Scientist: The target is 3-hydroxyacyl-CoA dehydrogenase C-terminal domain-containing protein.

Its sequence is: MKDVDGVISVQDIDLVMSEGLGMRYAFIGPMETIHLNAPEGLEDYLSRYREGMKRVLSSFGPVPEFSGEEAKSINQEMCDLIPSDQDHLSARRQRRDHLLMGLARLKK

The starting minibinder is: HPSLLEFILALIIVEVLFQIAINLLAGTSRDGERKAPELRKNPKLVIKAADKLLEKVKKIKSKRTRNTARETLLFVKEHFKQQ

Co-folded model of the target and the binder:
């Protein structure tokens, strides 16, 4: 609830993905999700939501520099969760890989 | 043409934003409990939660972030007003 201009934390965004949407994406992707989100599939989705999608995409500003104070703030939130030294990063990568192997076995 | 790739990536970006918003509304409206599937079944609750979050969006100091958050939440409301 903070740090993305006071709306949502970096951790909250990740948890939405890792505890929710991302688990669904392990089984169906975003294009199938869109196809299933209108009564008559993708073409129906486009027809219903074209103007809304254009408004959301048009609300984006200039391409960010991916640097400066915004980058530093996001980086600090991530380092608070997972320190960026080699030992911590390596341990998290290993944890990730073990979980992915388990998921792959489950999907067989 | 905008390339086929650009078309597809634009759809994916909007879809991901939509789903993130739904998941946040479920957590925000339910005392931190995430019930996105059940929330989707209740359009009035989605719209109410989106309106509550839209009030918080007004406080975002970055105009770019404020505009994107606002348009994303309005897009969510549009989906659920047609139910």
């Amino acid at each position: 609830m903070k740090d993305v201009d006071g709306v949502i934390s970096v951790q909250d965004i990740d948890l939405v993905m890792s505890e929710g949407l991302g688990m669904r994406y392990a089984f169906i992707g975003p294009m199938e999700t869109i196809h299933l989100n209108a009564p008559e599939g993708l073409e129906d989705y486009l027809s219903r939501y074209r103007e809304g999608m254009k408004r959301v995409l048009s609300s984006f500003g200039p391409v960010p520099e991916f640097s400066g104070e915004e980058a530093k703030s996001i980086n600090q939130e991530m380092c608070d969760l997972i320190p960026s030294d080699q030992d911590h990063l390596s341990a998290r990568r290993q944890r990730r890989d073990h979980l992915l192997m388990g998921l792959a076995r489950l999907k067989k | 043409h905008p390339s086929l790739l650009e078309f597809i990536l634009a759809l994916i970006i909007v879809e991901v934003l939509f789903q993130i918003a739904i998941n946040l509304l479920a957590g925000t409206s339910r005392d931190g409990e995430r019930k996105a599937p059940e929330l989707r079944k209740n359009p009035k609750l989605v719209i109410k939660a989106a309106d509550k979050l839209l009030e918080k969006v007004k406080k975002i100091k970055s105009k770019r972030t404020r505009n994107t958050a606002r348009e994303t939440l309005l897009f969510v409301k549009e989906h659920f007003k047609q139910q």

All structures and binding outcomes here are computed predictions, not measurements.

What happens with L24→I and H79→F in the binder?

Colleague: That mutant is superior by the score and becomes the baseline. In helix 1, isoleucine rests against target I8, as leucine did. In helix 4, phenylalanine keeps histidine's contact with target Y49 and adds target N37. Binder E15 also picks up target P30, and binder Q82 reaches target Y49. A less polar ring may suit the tyrosine's surroundings, though either swap could be responsible.

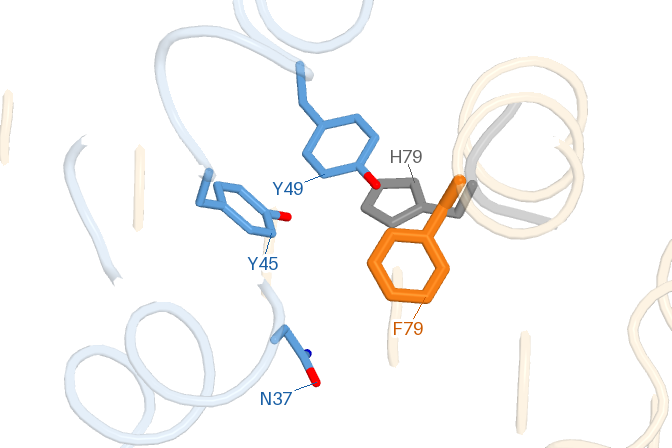
Binder H79→F beside target N37, Y45 and Y49, with the old side chain gray, the new one orange and target residues blue. Here and below, any dashes link polar atoms that lie close in one sampled model; the text counts only contacts that most of the models share.

Scientist: How about F7→Y with Q82→N?

Colleague: It is inferior by the score, so the baseline stays. F7 in helix 1 lies against target L46, which the more polar tyrosine only grazes. Near the end of helix 4, the shorter asparagine loses glutamine's hydrogen bond to target R48 and most of its contact with target Y49. The salt bridge from binder E78 to target R55 also goes.

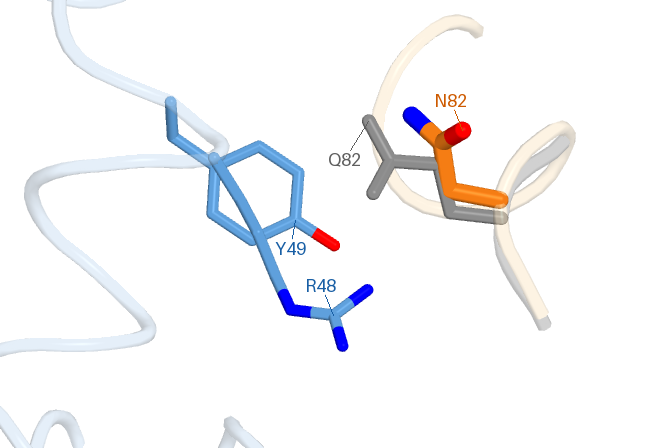
Binder Q82→N with target R48 and Y49.

Scientist: And T65→N with T72→N, both in helix 4?

Colleague: By the score, this one is far inferior. T65 hydrogen-bonds to target D5, while T72 just brushes target V56. The mutant cannot be placed reliably on the target, so its contacts are unknown. Asparagine is polar too, but lacks threonine's hydroxyl and methyl groups, which may matter for local fit.

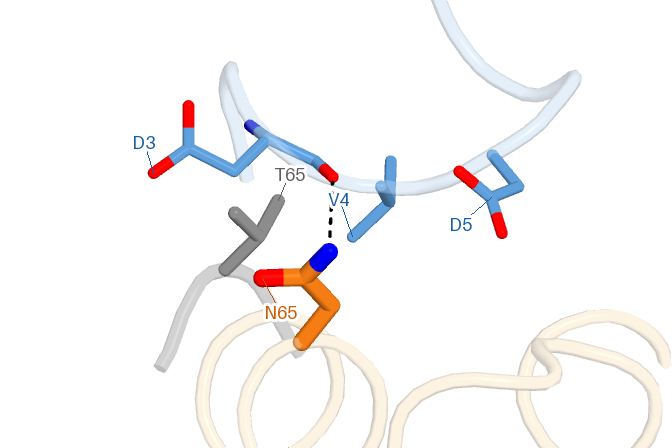
Binder T65→N near target D3, V4 and D5.

Scientist: What if Q82→N comes with R40→Q?

Colleague: The score is about level, and neither swap is kept. Glutamine in helix 2 removes a positive charge near target R24 but finds no lasting partner. N82 again gives up the hydrogen bond to target R48. That hints that F7→Y was the costlier swap earlier, unless reduced repulsion offsets a loss here.

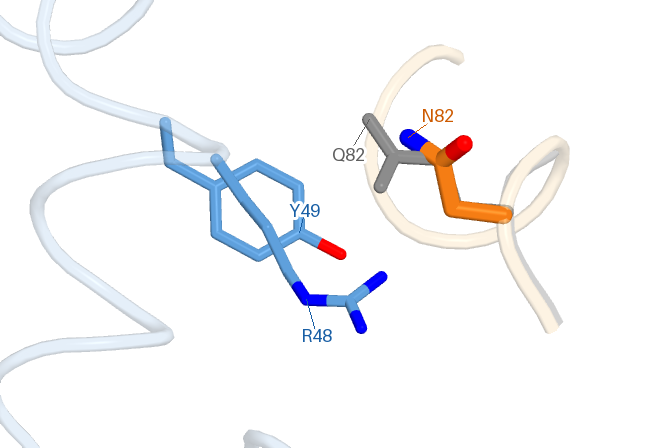
Target R48 and Y49 around binder Q82→N.

Scientist: How does R40→I fare with I60→Q?

Colleague: It roughly ties with the baseline, which stands. Isoleucine likewise removes the charge near target R24 without making a stable contact. In the binder's loop, Q60 keeps target V7 but leaves target D5. Neither mutant that neutralizes position 40 gains, so that repulsion is probably minor.

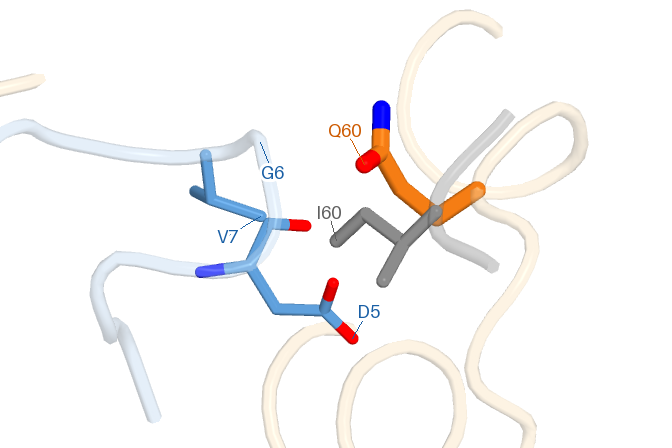
Binder I60→Q alongside target D5, G6 and V7.

Scientist: What about E71→D and E78→M in helix 4?

Colleague: The score hardly moves, so they are not carried forward. Both glutamates form salt bridges with target R55, and both bridges disappear. The shorter D71 still touches target R55 and V56 but not S59, while M78 settles on target Y49 and G52. Either these bridges contribute little or the new packing compensates.

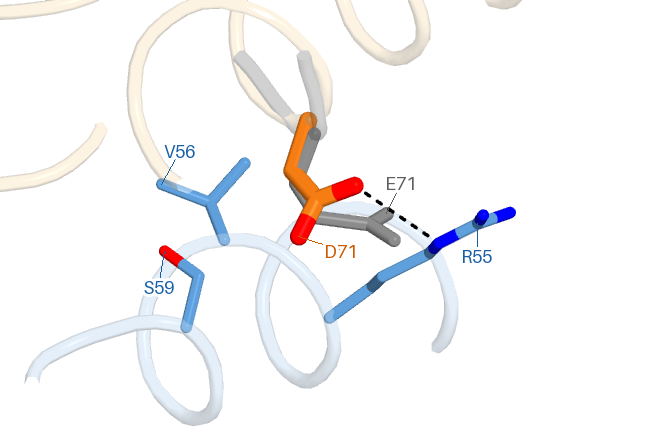
Binder E71→D with target R55, V56 and S59.

Scientist: In helix 1, what do I8→L and A10→R do?

Colleague: They make little difference to the score, and the baseline holds. Leucine turns a glancing contact with target M31 into a fuller one. Arginine keeps alanine's contact with target L57, perhaps through the nonpolar part of its chain. Elsewhere, binder L11 and E33 gain contacts while binder F7 loses target L46, so the changes may cancel.

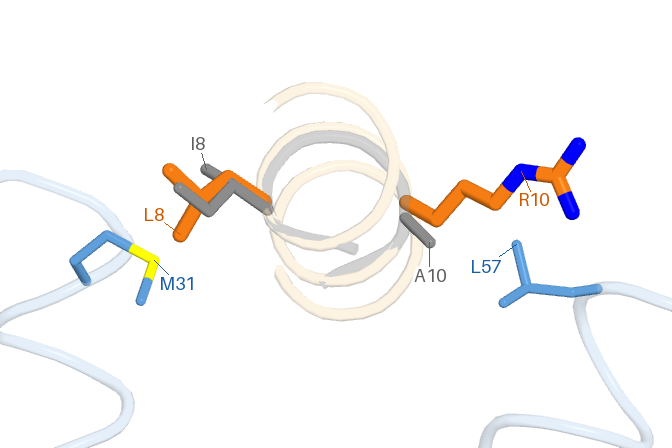
Binder A10→R and I8→L with target M31 and L57.

Scientist: And a pair of tyrosines, E15→Y and E71→Y?

Colleague: The pair is inferior by the score. In helix 1, Y15 keeps target T33 and I34, loses P30, and adds Y45 and a hydrogen bond to N37. Y71 has the same neighbours as the glutamate but cannot form its salt bridge with target R55. Binder E78 loses its bridge too, and binder F75 loses target V56. The bulky rings may win new contacts by unsettling existing ones.

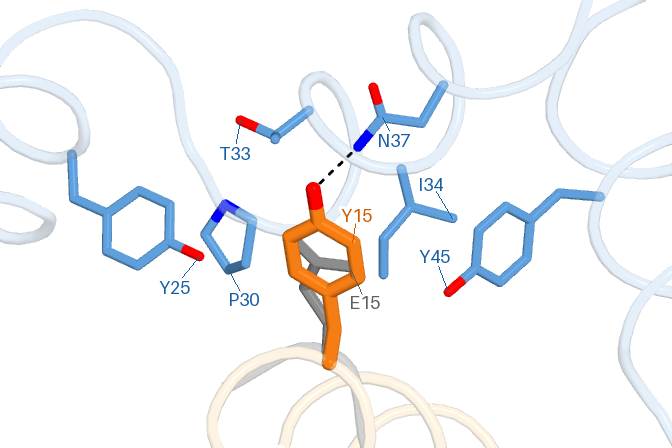
Binder E15→Y among target P30, T33, I34, N37 and Y45.

Scientist: What comes of L11→I with F79→Q?

Colleague: That is also inferior by the score. In helix 1, isoleucine keeps target M31 and L46 but trades M53 for I34. Q79 stays on target Y49 and hydrogen-bonds to target Y45, leaving N37. Binder A10 and E15 each shed a contact as well. A new hydrogen bond apparently does not make up for the altered branching and the missing ring together.

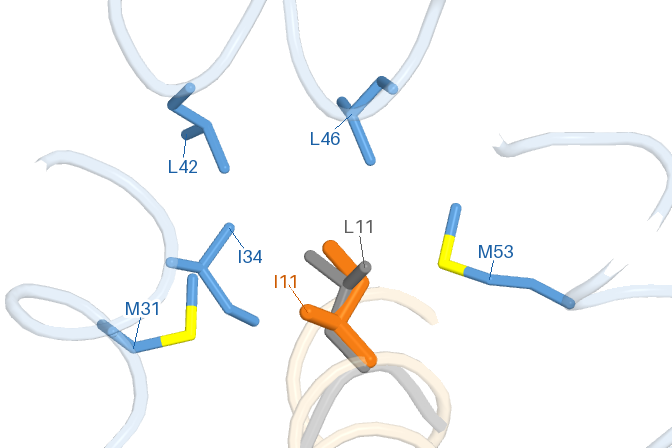
Binder L11→I amid target M31, I34, L42, L46 and M53.

Scientist: How about V16→N and F75→R?

Colleague: The mutant is far inferior by the score, with no dependable bound structure. Binder V16 in helix 1 only skims target L21 and Y25, but F75 in helix 4 nestles among target Y49, G52, M53 and V56. A charge in that largely nonpolar patch is a plausible cause, though asparagine could also weaken helix 1.

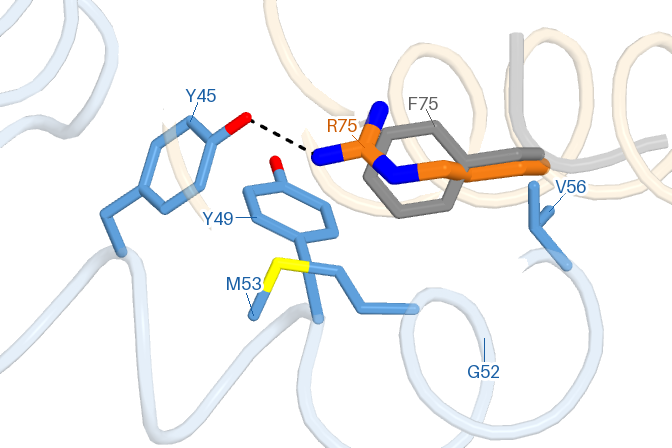
Binder F75→R with target Y49, G52, M53 and V56.

Scientist: And with serines, R64→S and F75→S?

Colleague: They are inferior by the score, and by a wide margin. Early in helix 4, S64 exchanges arginine's packing against target G61 and P62 for a hydrogen bond to the G61 backbone. S75 hydrogen-bonds to target Y49 but no longer reaches target M53 or V56. Both mutants lacking F75 fare badly, suggesting its nonpolar bulk matters, although neither changes it alone.

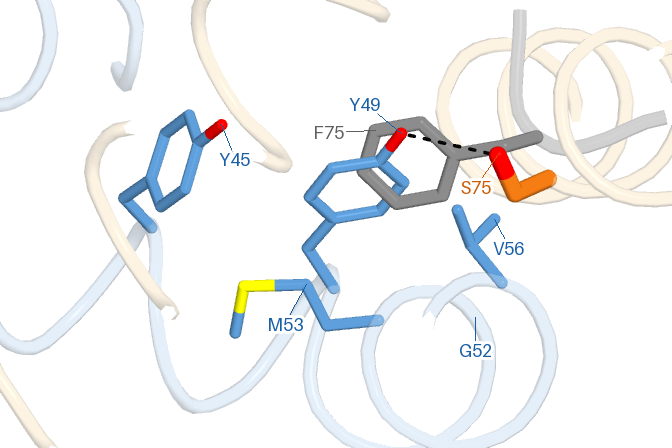
Binder F75→S with target Y49, G52, M53 and V56.

Scientist: What is predicted for E15→R with I24→T?

Colleague: A mutant that is far inferior by the score. In the baseline, E15 lies against target P30, T33 and I34, and I24 against target I8. No trustworthy placement emerges after the swaps. One reverses a charge and lengthens the side chain, and the other makes a hydrophobic contact smaller and more polar, so either might hurt.

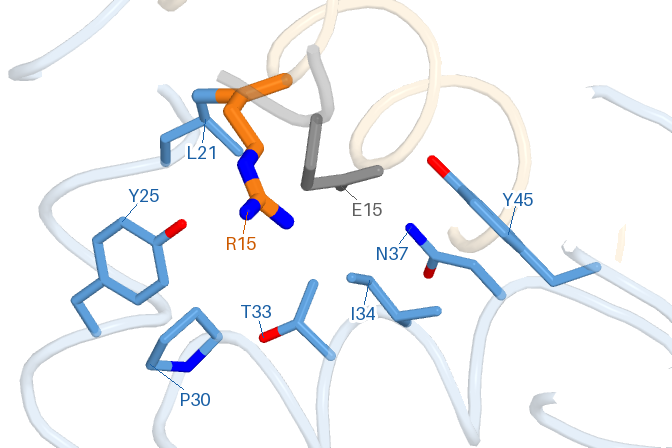
Binder E15→R near target P30, T33, I34 and N37.

Scientist: What about V14→F and F79→I?

Colleague: By the score, they are greatly inferior. In helix 1, F14 keeps valine's contacts with target M53 and L57 and adds Y45 and V56. However, binder F7, A10 and E15 lose target L46, L57 and P30, respectively, as though the ring were displacing the helix. I79 meanwhile holds target Y49 but loses N37, which may add to the cost.

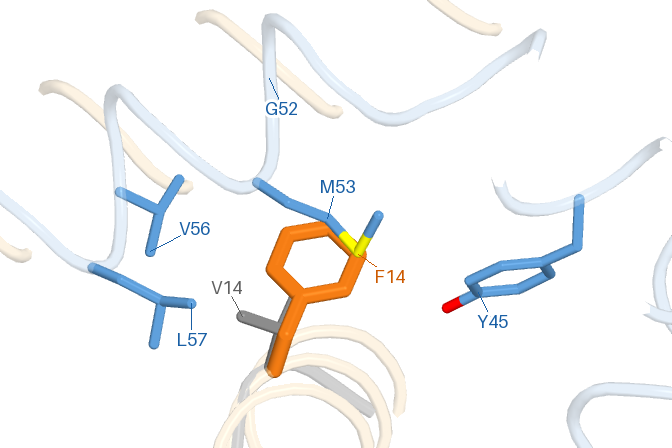
Binder V14→F among target Y45, M53, V56 and L57.

Scientist: Suppose E15→Y is paired with E78→Q?

Colleague: The result is far inferior by the score. Tyrosine replaces the glutamate lying against target P30, T33 and I34, and glutamine removes the charge that pairs with target R55. The modelled complex is too uncertain to show what replaces those contacts. Every mutant with a larger residue at binder position 15 has lost ground, though always alongside another swap.

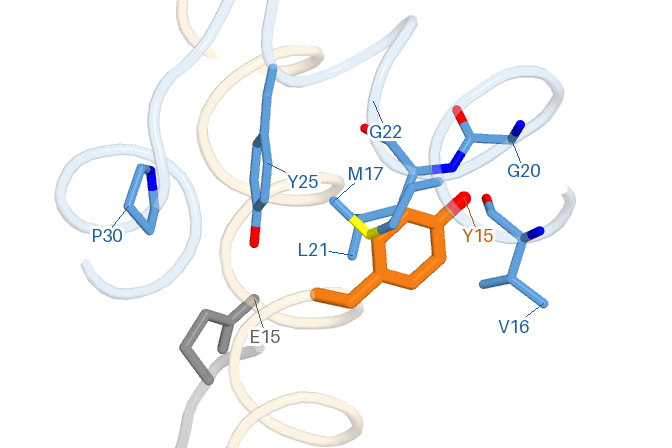
Binder E15→Y, overlaid on the baseline's pose, with target M17, L21, Y25 and P30.

Scientist: How do P37→L and I60→V turn out?

Colleague: They are superior by the score, and both join the baseline. P37 in helix 2 has no consistent target contact, and leucine only brushes target R24. In the loop, V60 keeps target D5 and lets go of V7. Elsewhere, binder T28 meets target D12, and binder E33 forms a backbone-to-backbone hydrogen bond with target E19. Proline disrupts helical hydrogen bonding, so replacing it may let this region settle, but the swaps' effects are not separated.

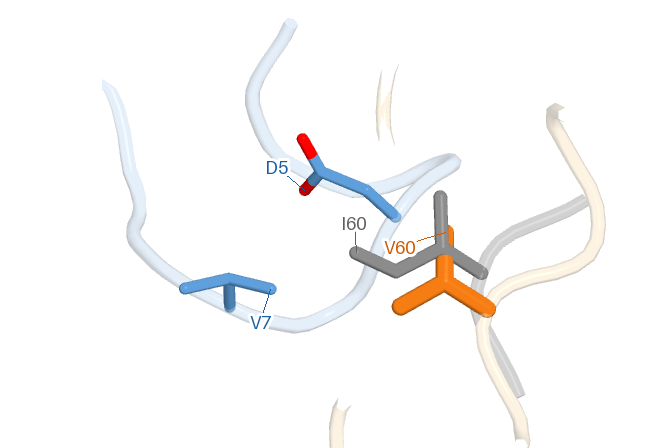
Binder I60→V beside target D5 and V7.

Scientist: From there, what about I20→V with R64→Q?

Colleague: The score is essentially unchanged, and so the baseline remains. The smaller valine in helix 1 still reaches target V16. Glutamine keeps target G61 while losing P62, suggesting that arginine's charge and length are not essential there.

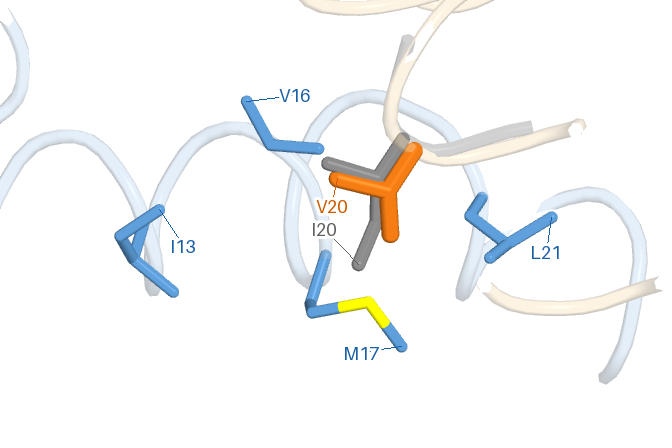
Binder I20→V with target I13, V16, M17 and L21.

Scientist: And Q19→M with T68→L?

Colleague: It is about even with the baseline and is not kept. In helix 1, methionine retains target L21 and adds R24. In helix 4, leucine stays against target F60 but gives up threonine's hydrogen bonds to target S59. Binder V60 also loses target D5. Those hydrogen bonds seem dispensable, or else nonpolar packing offsets their loss.

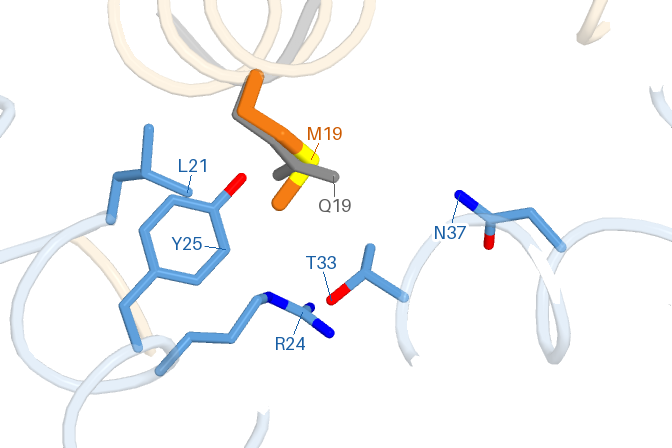
Binder Q19→M near target L21, R24 and Y25.

Scientist: What do D31→K and Q82→M give?

Colleague: The combination is inferior by the score. D31, in a loop, has a faint contact with target E19, and lysine forms no lasting pair there despite its complementary charge. M82 keeps target Y49 but lacks the hydrogen bond to target R48. An earlier mutant lost that bond and stayed level, so the contacts do not fully explain this drop.

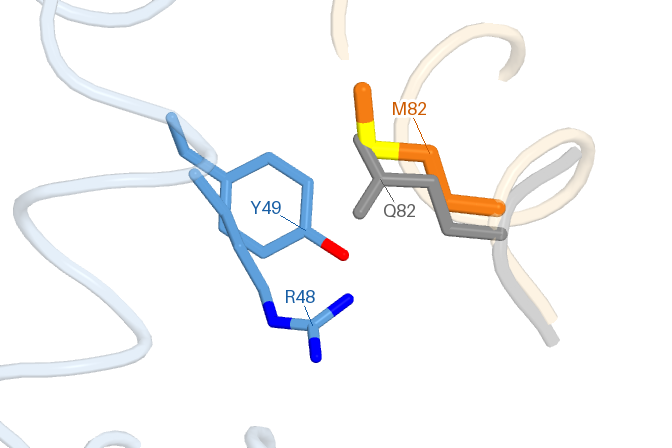
Binder Q82→M with target R48 and Y49.

Scientist: How about T28→I and T68→I?

Colleague: This mutant is superior by the score and becomes the baseline. In the loop, I28 keeps target D12, L15 and V16 and extends to target I8. I68 replaces the hydrogen bonds to target S59 with packing and stays against F60. Binder Q19 gains target R24, and binder I20 gains target M17 and L21. Isoleucine preserves threonine's branching while adding nonpolar surface, which plausibly suits these hydrophobic neighbours, though the credit cannot be divided.

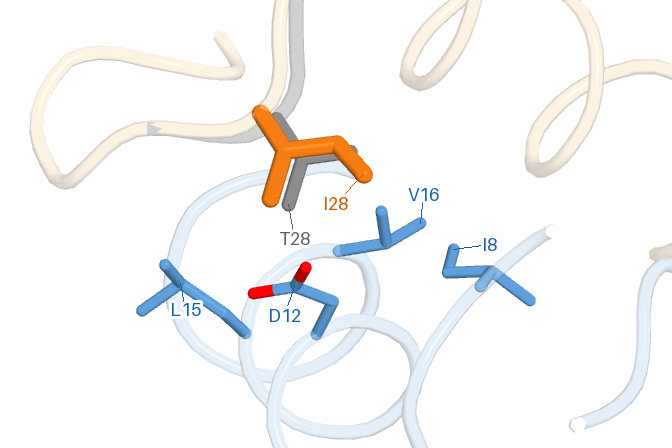
Binder T28→I among target I8, D12, L15 and V16.

Scientist: Which design is best overall?

Colleague: That one, which is far superior to the start by the score and has a confidently predicted interface. It carries L24→I, T28→I, P37→L, I60→V, T68→I and H79→F.

Its sequence is: HPSLLEFILALIIVEVLFQIAINILAGISRDGERKALELRKNPKLVIKAADKLLEKVKKVKSKRTRNIARETLLFVKEFFKQQ

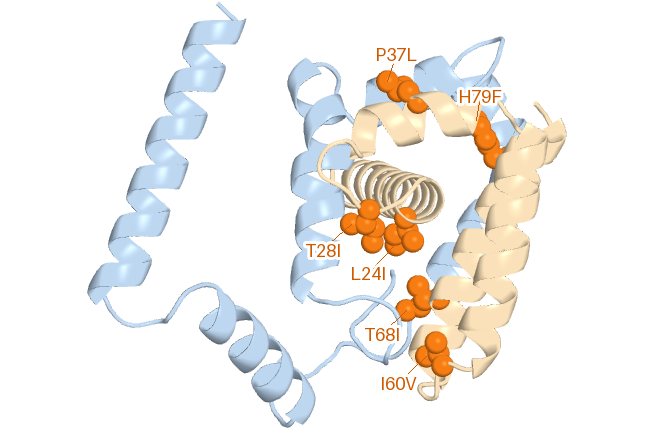
The whole final complex, with the target pale blue, the binder pale orange and side chains that differ from the start as orange spheres.

Scientist: So what does this target want from a binder?

Colleague: The predictions favor a broad, closely fitted nonpolar face. In helix 1, binder F7, L11 and V14 cover target L46, M53 and L57. In helix 4, they favor aromatic rings at 75 and 79, both beside target Y49. Branched nonpolar residues suit binder 24 and 28 near target I8, and binder 68 near target F60, while leucine at binder 37 and valine at 60 do well together. Among polar residues, they favor keeping binder E15 against target P30, T33 and I34, and binder T65 bonded to target D5. The charges at binder 40, 64, 71 and 78 look more negotiable.

Because the swaps come in pairs, the cautions are inferences too. The predictions weigh against a small polar or charged residue at binder 75, bulkier ones at 14 and 15, and added polarity at 7, 24 and 79. Extra contacts seem most useful when the surrounding packing survives.